The binder covered a mixed surface on the abasic site processing protein: one face of a helix, an adjoining loop, and strands with exposed hydrophobic side chains and arginines. The binder was a nanobody of 112 residues.

Target sequence: MCASYGLDPRFTDAELLAAADDAVLEGLRVWAEENAGETVRPTGKNLRNLNPIVVQPETAPTLEPAWWGFLVNGEPAKFPSINTRSERLQDRPGGAKTRAIVPATSWYEMQKPSRQWNEFIVDDGALFGMAAVTQRGRTTDGAWFTCYSIVMRPAPAHLVELHDRMPLLIPPSLSRDWLTAPATREIIDEAVIASDEMAARVQARPRP

Starting nanobody: EVQLVESGGGLVQAGGSLRLSCVASGIIPENALLAWYRQPPGNERDWVATIKGSFKLYADSVKGRFTVSRDNAKNTLYLQMNSLEPEDTATYYCWDVNDDIWGQGTLVTVSS

In silico complex, binder last:
């Protein structure tokens, strides 16, 4: 289960996030600087934050502030609603009716049984996109948020010894369709297959 | 505990401008995550703009017309609203996201 990721403002390569024009990239860099390079964690009772995600409500991608984790009775769930299995979306594509791309430079997972935390990066620290499904959440105070859940897929063979699941990485070639296409089994299947090219470029290292 | 008080709402003709203020009763960190939300009559409270230091984001419906800003010396968050449309009619709220503190709102009515 992915419960933390990084967005380092010093990313040197943004080619892997094709949904991001210069305005989106500048916004991400400014946000990451203001976040002081801190690890992004799920929104919760003791950590109320809104993270930038990429959506495409009109003709161009844009950033939207979003709550990591689906709400239960207007509050963050005690148990994880922060990840959604790709297999569940393949079975019930309506769960992906609205989608986003979560920009990141790394994610973190604990390897078992050693309990070693590892950092996962692409192309030596490039900016990449993780697939997400979204929904509108409403707090008990009546505010609407976009909430997101990161889509997780089975890890490929070269990563499975470190952790058996990984974020579904959206390559540049699929970014527009992921953000805008109708929610069907076919778009989910295509995303899982296309993510293999991204997964092949993932490197892992012990977390510093 | 910090309190937030919005002001600057009122009746304005379409195409007009207003500046909303949100004054904090105590110190809010420069990197605090602050937002403007609005609640149109009979509708849900929806996001308008977010600011965290120099980071600013806007809802598509207000992008290019509204500007969020902050004056640290006055401990005040602003929303400059230009080219107002009847669809902008709402009660506007400021929100300290990190501490989960809302103001009580200020009403903006845009007449055609």
């Amino acid at each position: 289960m992915c419960a933390s990721y990084g967005l380092d403002p010093r990313f040197t390569d943004a080619e892997l996030l094709a949904a991001a024009d210069d305005a989106v990239l500048e916004g991400l860099r400014v946000w990451a600087e203001e976040n002081a390079g801190e690890t992004v964690r799920p929104t919760g009772k003791n950590l109320r934050n809104l993270n930038p995600i990429v959506v495409q409500p009109e003709t161009a991608p844009t950033l939207e502030p979003a709550w990591w984790g689906f709400l239960v009775n207007g509050e963050p769930a005690k148990f994880p609603s922060i990840n959604t299995r790709s297999e569940r979306l393949q079975d019930r594509p309506g769960g992906a009716k609205t989608r986003a791309i979560v920009p990141a430079t790394s994610w973190y997972e604990m390897q078992k049984p050693s309990r070693q935390w590892n950092e996962f990066i692409v192309d030596d620290g490039a900016l990449f996109g993780m697939a997400a499904v979204t929904q509108r959440g409403r707090t008990t105070d009546g505010a609407w948020f976009t909430c997101y859940s990161i889509v997780m897929r089975p890890a490929p063979a070269h990563l499975v010894e470190l952790h058996d699941r990984m974020p579904l990485l959206i390559p540049p070639s699929l970014s527009r369709d992921w953000l805008t296409a109708p929610a069907t089994r076919e778009i989910i299947d295509e995303a899982v297959i296309a993510s293999d090219e991204m997964a092949a470029r993932v490197q892992a290292r012990p977390r510093p | 505990e910090v309190q937030l008080v919005e002001s600057g709402g009122g009746l304005v003709q379409a195409g007009g401008s207003l500046r909303l203020s949100c004054v904090a009763s105590g110190i809010i960190p420069e990197n605090a995550l602050l937002a403007w939300y609005r609640q149109p009559p009979g509708n849900e409270r929806d996001w308008v703009a977010t600011i965290k230091g120099s980071f600013k984001l806007y809802a598509d419906s207000v992008k290019g017309r509204f500007t969020v800003s902050r004056d640290n010396a006055k401990n005040t968050l602003y929303l400059q609203m230009n080219s107002l449309e009847p669809e902008d009619t709402a009660t506007y709220y400021c929100w300290d996201v990190n501490d989960d503190i809302w103001g009580q709102g200020t009403l903006v009515t845009v007449s055609s």

All structures and binding effects here were model predictions, not experimental findings. Numbering runs sequentially along each chain, without an antibody scheme. Each variant was built on and compared with the baseline, the best design up to that point.

## Variant 1: L33I

Leu33, in the binder's CDR1, packed against target Asn49 and Leu50. L33I weakened predicted binding, and no reliable pose emerged. Isoleucine is just as hydrophobic but branches next to the backbone, so shape was probably the problem.

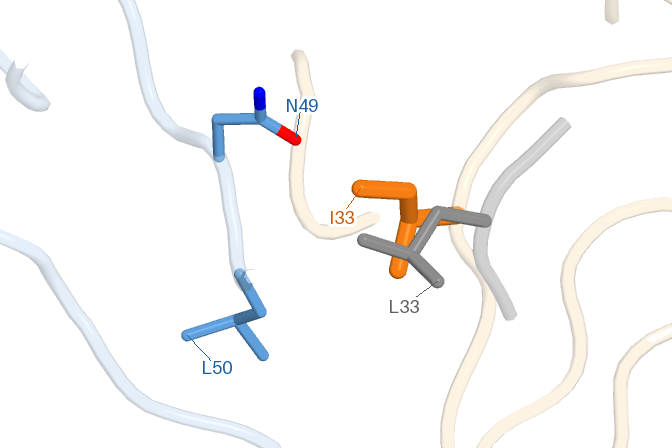
L33I beside target Asn49 and Leu50, with the old side chain gray, the new one orange and target residues blue. Each close-up shows one of several predicted models, with close polar atoms joined by dashes; only those that persist from model to model count as bonds in the text.

## Variant 2: L57F

In CDR2, Leu57 lay against target Leu63 and Glu64. L57F hurt predicted binding badly, leaving the complex without a dependable pose. A rigid aromatic ring may not have fitted where leucine did.

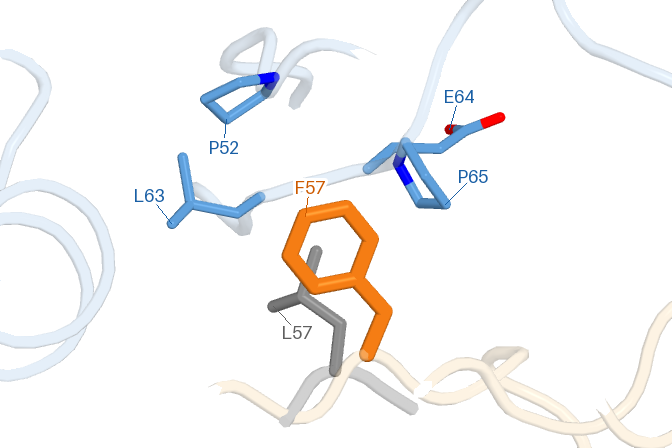
L57F with target Pro52, Leu63, Glu64 and Pro65.

## Variant 3: K52Y, F55M, L57Q

These substitutions all fell in CDR2. Binder Lys52 rested on target Glu34, Phe55 on Gly27, Val30 and Trp31 of the helix, and Leu57 on Leu63 and Glu64. Predicted affinity fell sharply, with no convincing pose. Disturbing this much packing was a plausible cause, though no single substitution could be blamed.

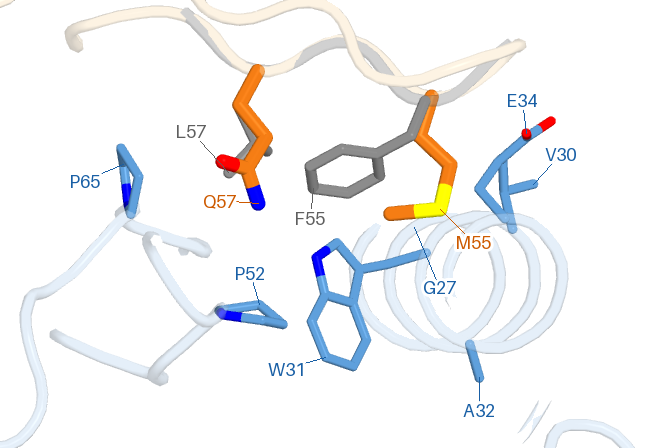
F55M and L57Q, overlaid on the baseline pose, near target Gly27, Val30, Trp31, Glu34 and Pro65.

## Variant 4: L33V, G53A

Binder Leu33 contacted target Asn49 and Leu50, while Gly53 in CDR2 only grazed Glu34. The pair greatly weakened modelled binding and gave no trustworthy pose. Valine repeated isoleucine's branching, and alanine may have crowded the CDR2 turn; either could have contributed.

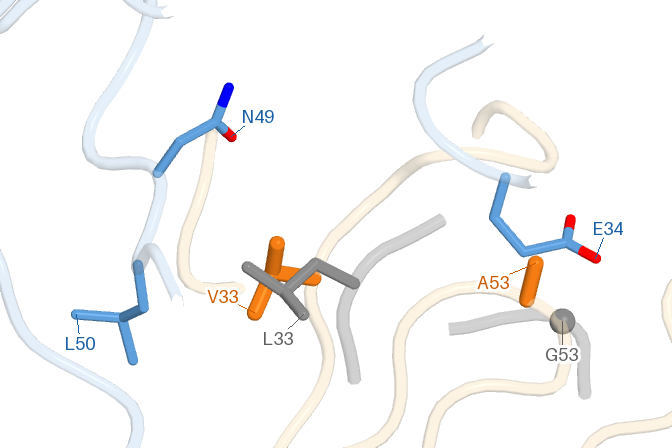
L33V and G53A with target Glu34, Asn49 and Leu50.

## Variant 5: F55I, N98H

Binder Phe55 covered the target helix, and Asn98 in CDR3 hydrogen-bonded to the backbone of target Arg48. The substitutions hurt predicted binding severely, and the pose became uncertain. Losing the flat ring or the amide could have been responsible.

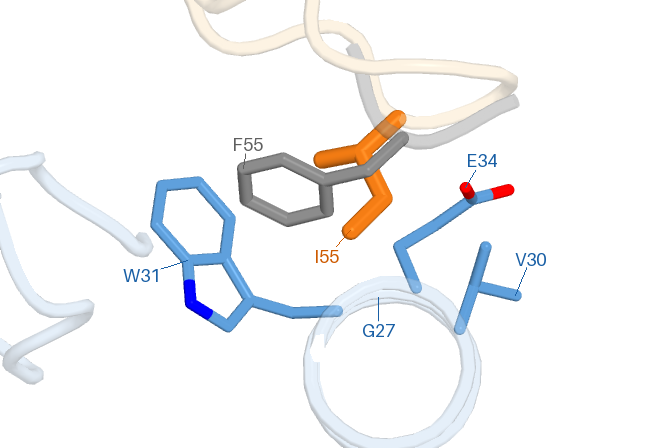
F55I against target Gly27, Val30, Trp31 and Glu34.

## Variant 6: L57F, W95Y, N98G

Binder Leu57 met target Leu63 and Glu64; in CDR3, Trp95 packed against Phe145 and Asn98 bonded to the Arg48 backbone. Computed affinity dropped steeply, without a reliable pose. L57F had done that alone, so this said little about the CDR3 substitutions.

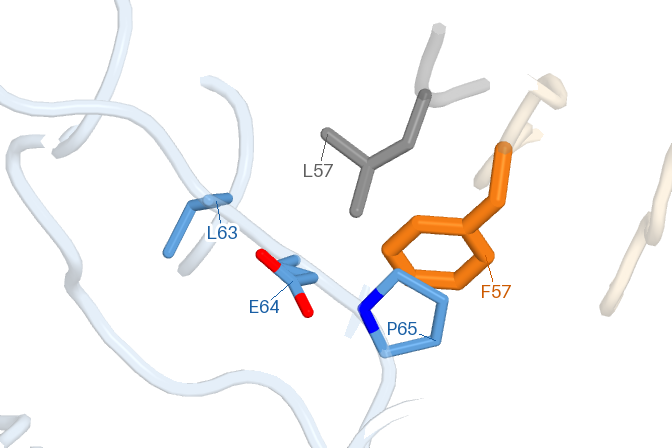
L57F beside target Leu63, Glu64 and Pro65.

## Variant 7: E30D, L33Q, S54K

Binder Glu30 in CDR1 had no persistent target contact, and Leu33 sat on target Asn49 and Leu50. Ser54 in CDR2 hydrogen-bonded to target Glu34 through both backbone and side chain. Together the substitutions strengthened predicted binding, and all three were carried forward.

Gln33 packed against target Leu50 and hydrogen-bonded to its backbone, Lys54 kept only the backbone bond to Glu34, and Asp30 stayed uninvolved. Glutamine, unbranched near the backbone and polar at its tip, seemed suited to a loop with exposed peptide groups, but its contribution was not isolated.

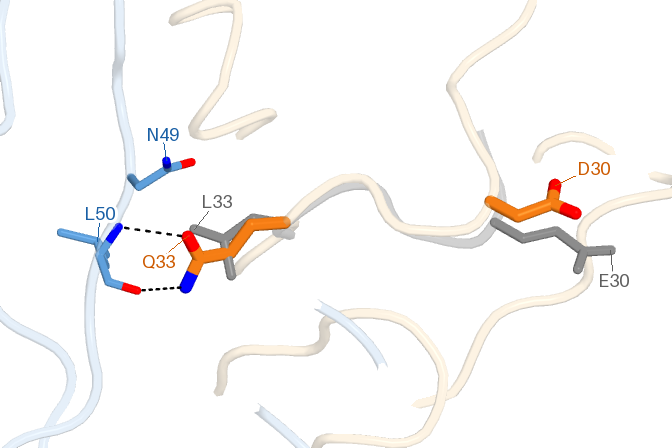
L33Q and E30D, with target Asn49 and Leu50.

## Variant 8: G53N

Binder Gly53 just brushed target Glu34. G53N hurt predicted binding greatly, and no dependable pose remained. So light a contact hardly explained that; considering G53A too, I suspected the turn needed glycine's small size or backbone freedom.

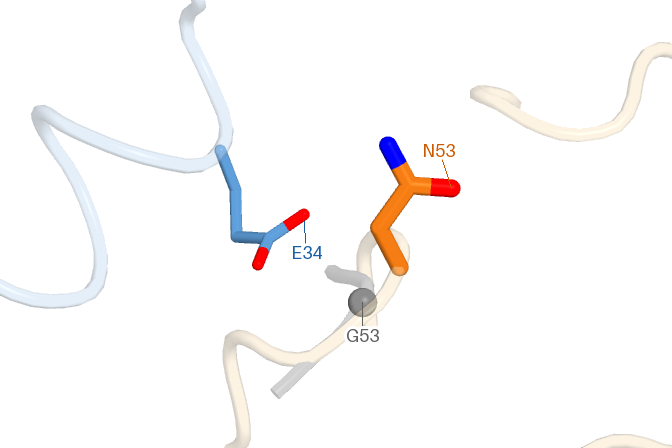
G53N near target Glu34.

## Variant 9: N98D

In this baseline, binder Asn98 hydrogen-bonded to target Asn49. With N98D, predicted affinity fell. Asp98 lost that bond and only skimmed target Arg48, although binder Asn31 gained a hydrogen bond to the Glu34 backbone. A carboxylate with no firm partner may have been costly to bring against the loop.

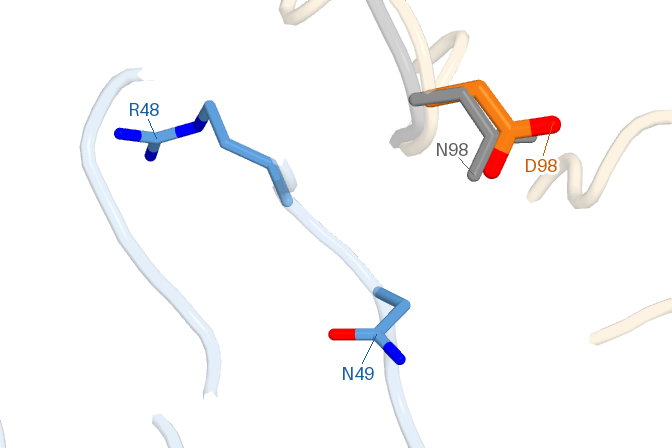
N98D with target Arg48 and Asn49.

## Variant 10: I28L, N98R

Binder Ile28 in CDR1 made no lasting target contact, and Asn98 held its bond to target Asn49. The pair strengthened modelled binding and entered the baseline.

Leu28 stayed clear of the target, Arg98 hardly reached Arg48, and binder Asn31 again bonded to the Glu34 backbone. These contacts resembled those of N98D, so they did not explain the gain. The Asn49 bond was evidently dispensable.

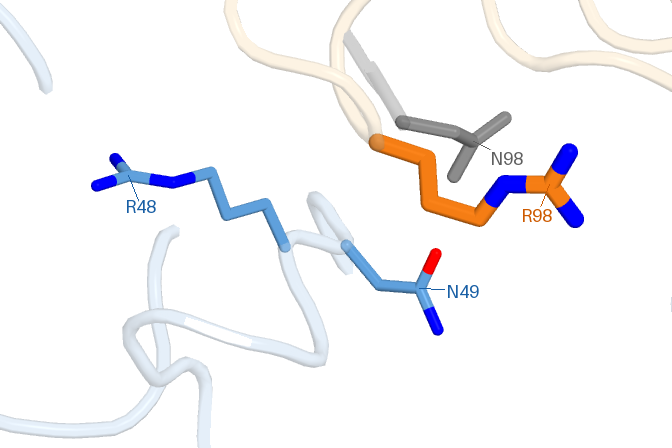
N98R beside target Arg48 and Asn49.

## Variant 11: T50Y, F55L, V97T

Binder Thr50 in CDR2 lightly touched target Pro65, Phe55 lay on the helix, and Val97 in CDR3 packed against target Leu50. The substitutions did not appreciably change predicted binding and were not kept.

Tyr50 hydrogen-bonded to target Trp31 and packed against Leu50 and Pro65. However, Leu55 lost Val30, Thr97 merely grazed Arg48 and Leu50, and binder Gln33 and Leu57 lost packing on Leu50 and Glu64, respectively. In the framework, Glu44 shifted its packing from target Trp144 to Arg138 and Gly142, and Arg45 bonded to the Asp141 backbone. Gains and losses may have cancelled.

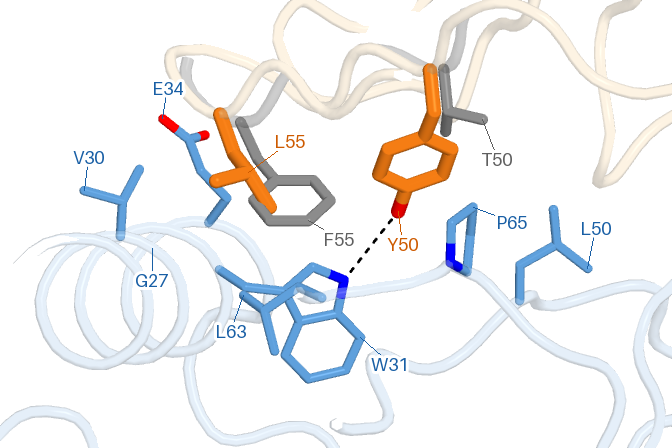
F55L and T50Y among target Val30, Trp31, Leu50 and Pro65.

## Variant 12: K54R, L57E, R98I

Binder Lys54 bonded through its backbone to target Glu34, Leu57 packed against Leu63 and Glu64, and Arg98 brushed Arg48. Expected affinity fell heavily, with no credible pose. A glutamate placed beside target Glu64 was the natural suspect, but it was not tested alone.

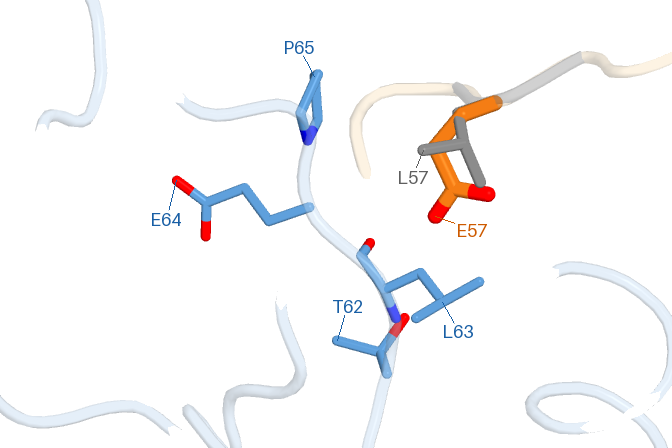
L57E, overlaid on the baseline pose, with target Thr62, Leu63, Glu64 and Pro65.

## Variant 13: N31L, K54R, F55P

Binder Asn31 and Lys54 both hydrogen-bonded to target Glu34, and Phe55 covered the helix beside it. The combination sharply weakened predicted binding and left the pose unresolved. Proline removed the aromatic ring and may have distorted CDR2, although the other substitutions could have shared the blame.

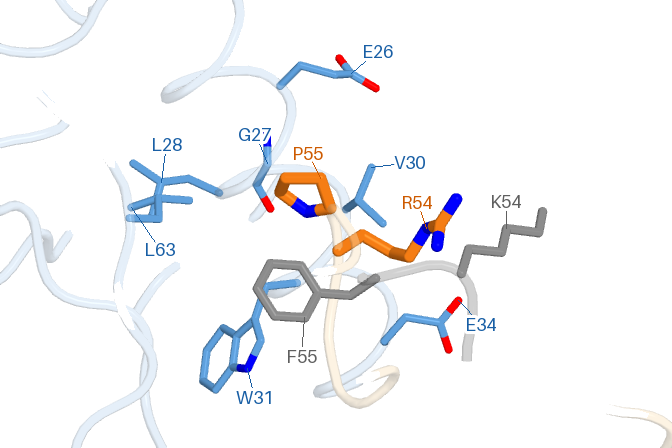
F55P and K54R, overlaid on the baseline pose, near target Gly27, Val30, Trp31 and Glu34.

## Variant 14: N31G

Asn31, in the binder's CDR1, hydrogen-bonded to the backbone of target Glu34. N31G made little difference to predicted binding, and the baseline stood. Gly31 made no stable contact, and binder Trp102 lost a hydrogen bond to target Asp141. Both bonds were apparently worth little, perhaps because water could replace them.

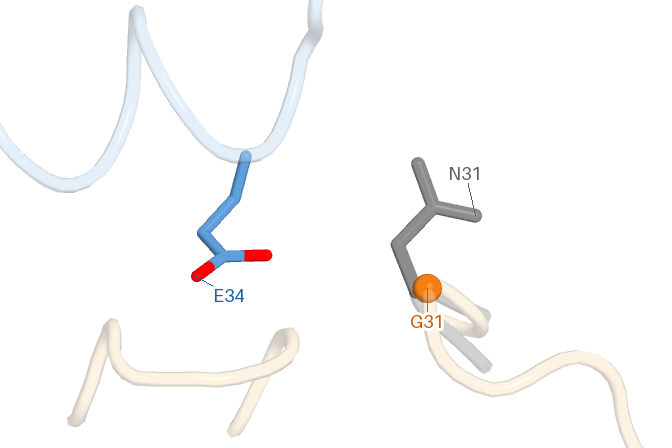
N31G near target Glu34.

## Variant 15: T50V

Binder Thr50 made only glancing contact with target Pro65. With T50V, predicted affinity rose markedly, and the substitution was kept.

Val50 packed against Pro65. Exchanging a hydroxyl for a methyl preserved the shape while probably giving the proline ring a better, nonpolar partner. Binder Glu44 and Arg45 rearranged as in variant 11, and Trp102 lost its bond to target Asp141. Since that rearrangement had earlier come without a net gain, local packing seemed the likelier explanation.

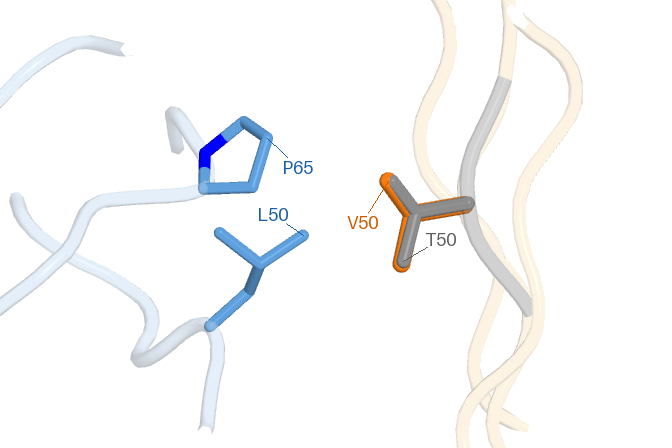
T50V with target Leu50 and Pro65.

## The final design

Variant 15 was the best overall, carrying I28L, E30D, L33Q, T50V, S54K and N98R. Its predicted binding was far stronger than the starting design's, with a confidently modelled interface.

Final nanobody: EVQLVESGGGLVQAGGSLRLSCVASGILPDNAQLAWYRQPPGNERDWVAVIKGKFKLYADSVKGRFTVSRDNAKNTLYLQMNSLEPEDTATYYCWDVRDDIWGQGTLVTVSS

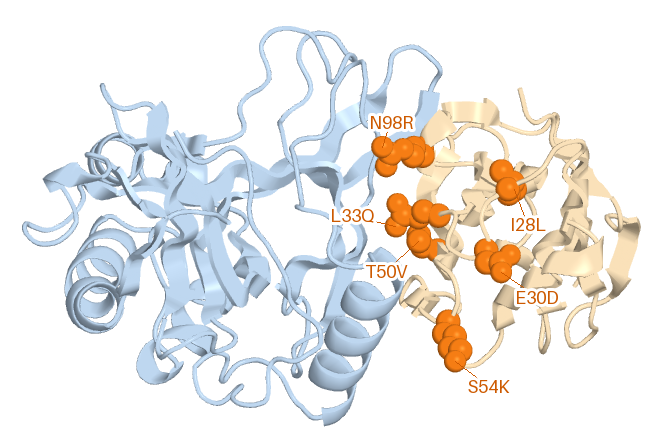
The final complex, with the target pale blue, the binder pale orange and side chains differing from the start as orange spheres.

## What this target wants

The predictions favored close nonpolar packing by CDR2: Val50 on target Pro65, Leu57 along Leu63 to Pro65, and Phe55 on Gly27, Val30 and Trp31. Leucine at 55 was tolerated in one combination. At the target loop, the favored design used a hydrogen-bonding Gln33 and nonpolar Val97 against Leu50, with Trp95 bridging Leu50, Trp67 and Phe145.

Modelled salt bridges joined binder Glu44, Arg45, Asp46 and Asp100 to target Arg138, Asp141, Arg136 and Arg48, while framework Tyr37, Trp47 and Trp102 packed against Phe145, Pro65 and Ala143. None of these was varied, so their importance remained untested.

The predictions argued against replacing binder Gly53, against beta-branching at 33, against phenylalanine at 57 and against aspartate at 98. Polar residues at 57 also fared poorly, though only in combinations, while the side chain at 31 appeared expendable.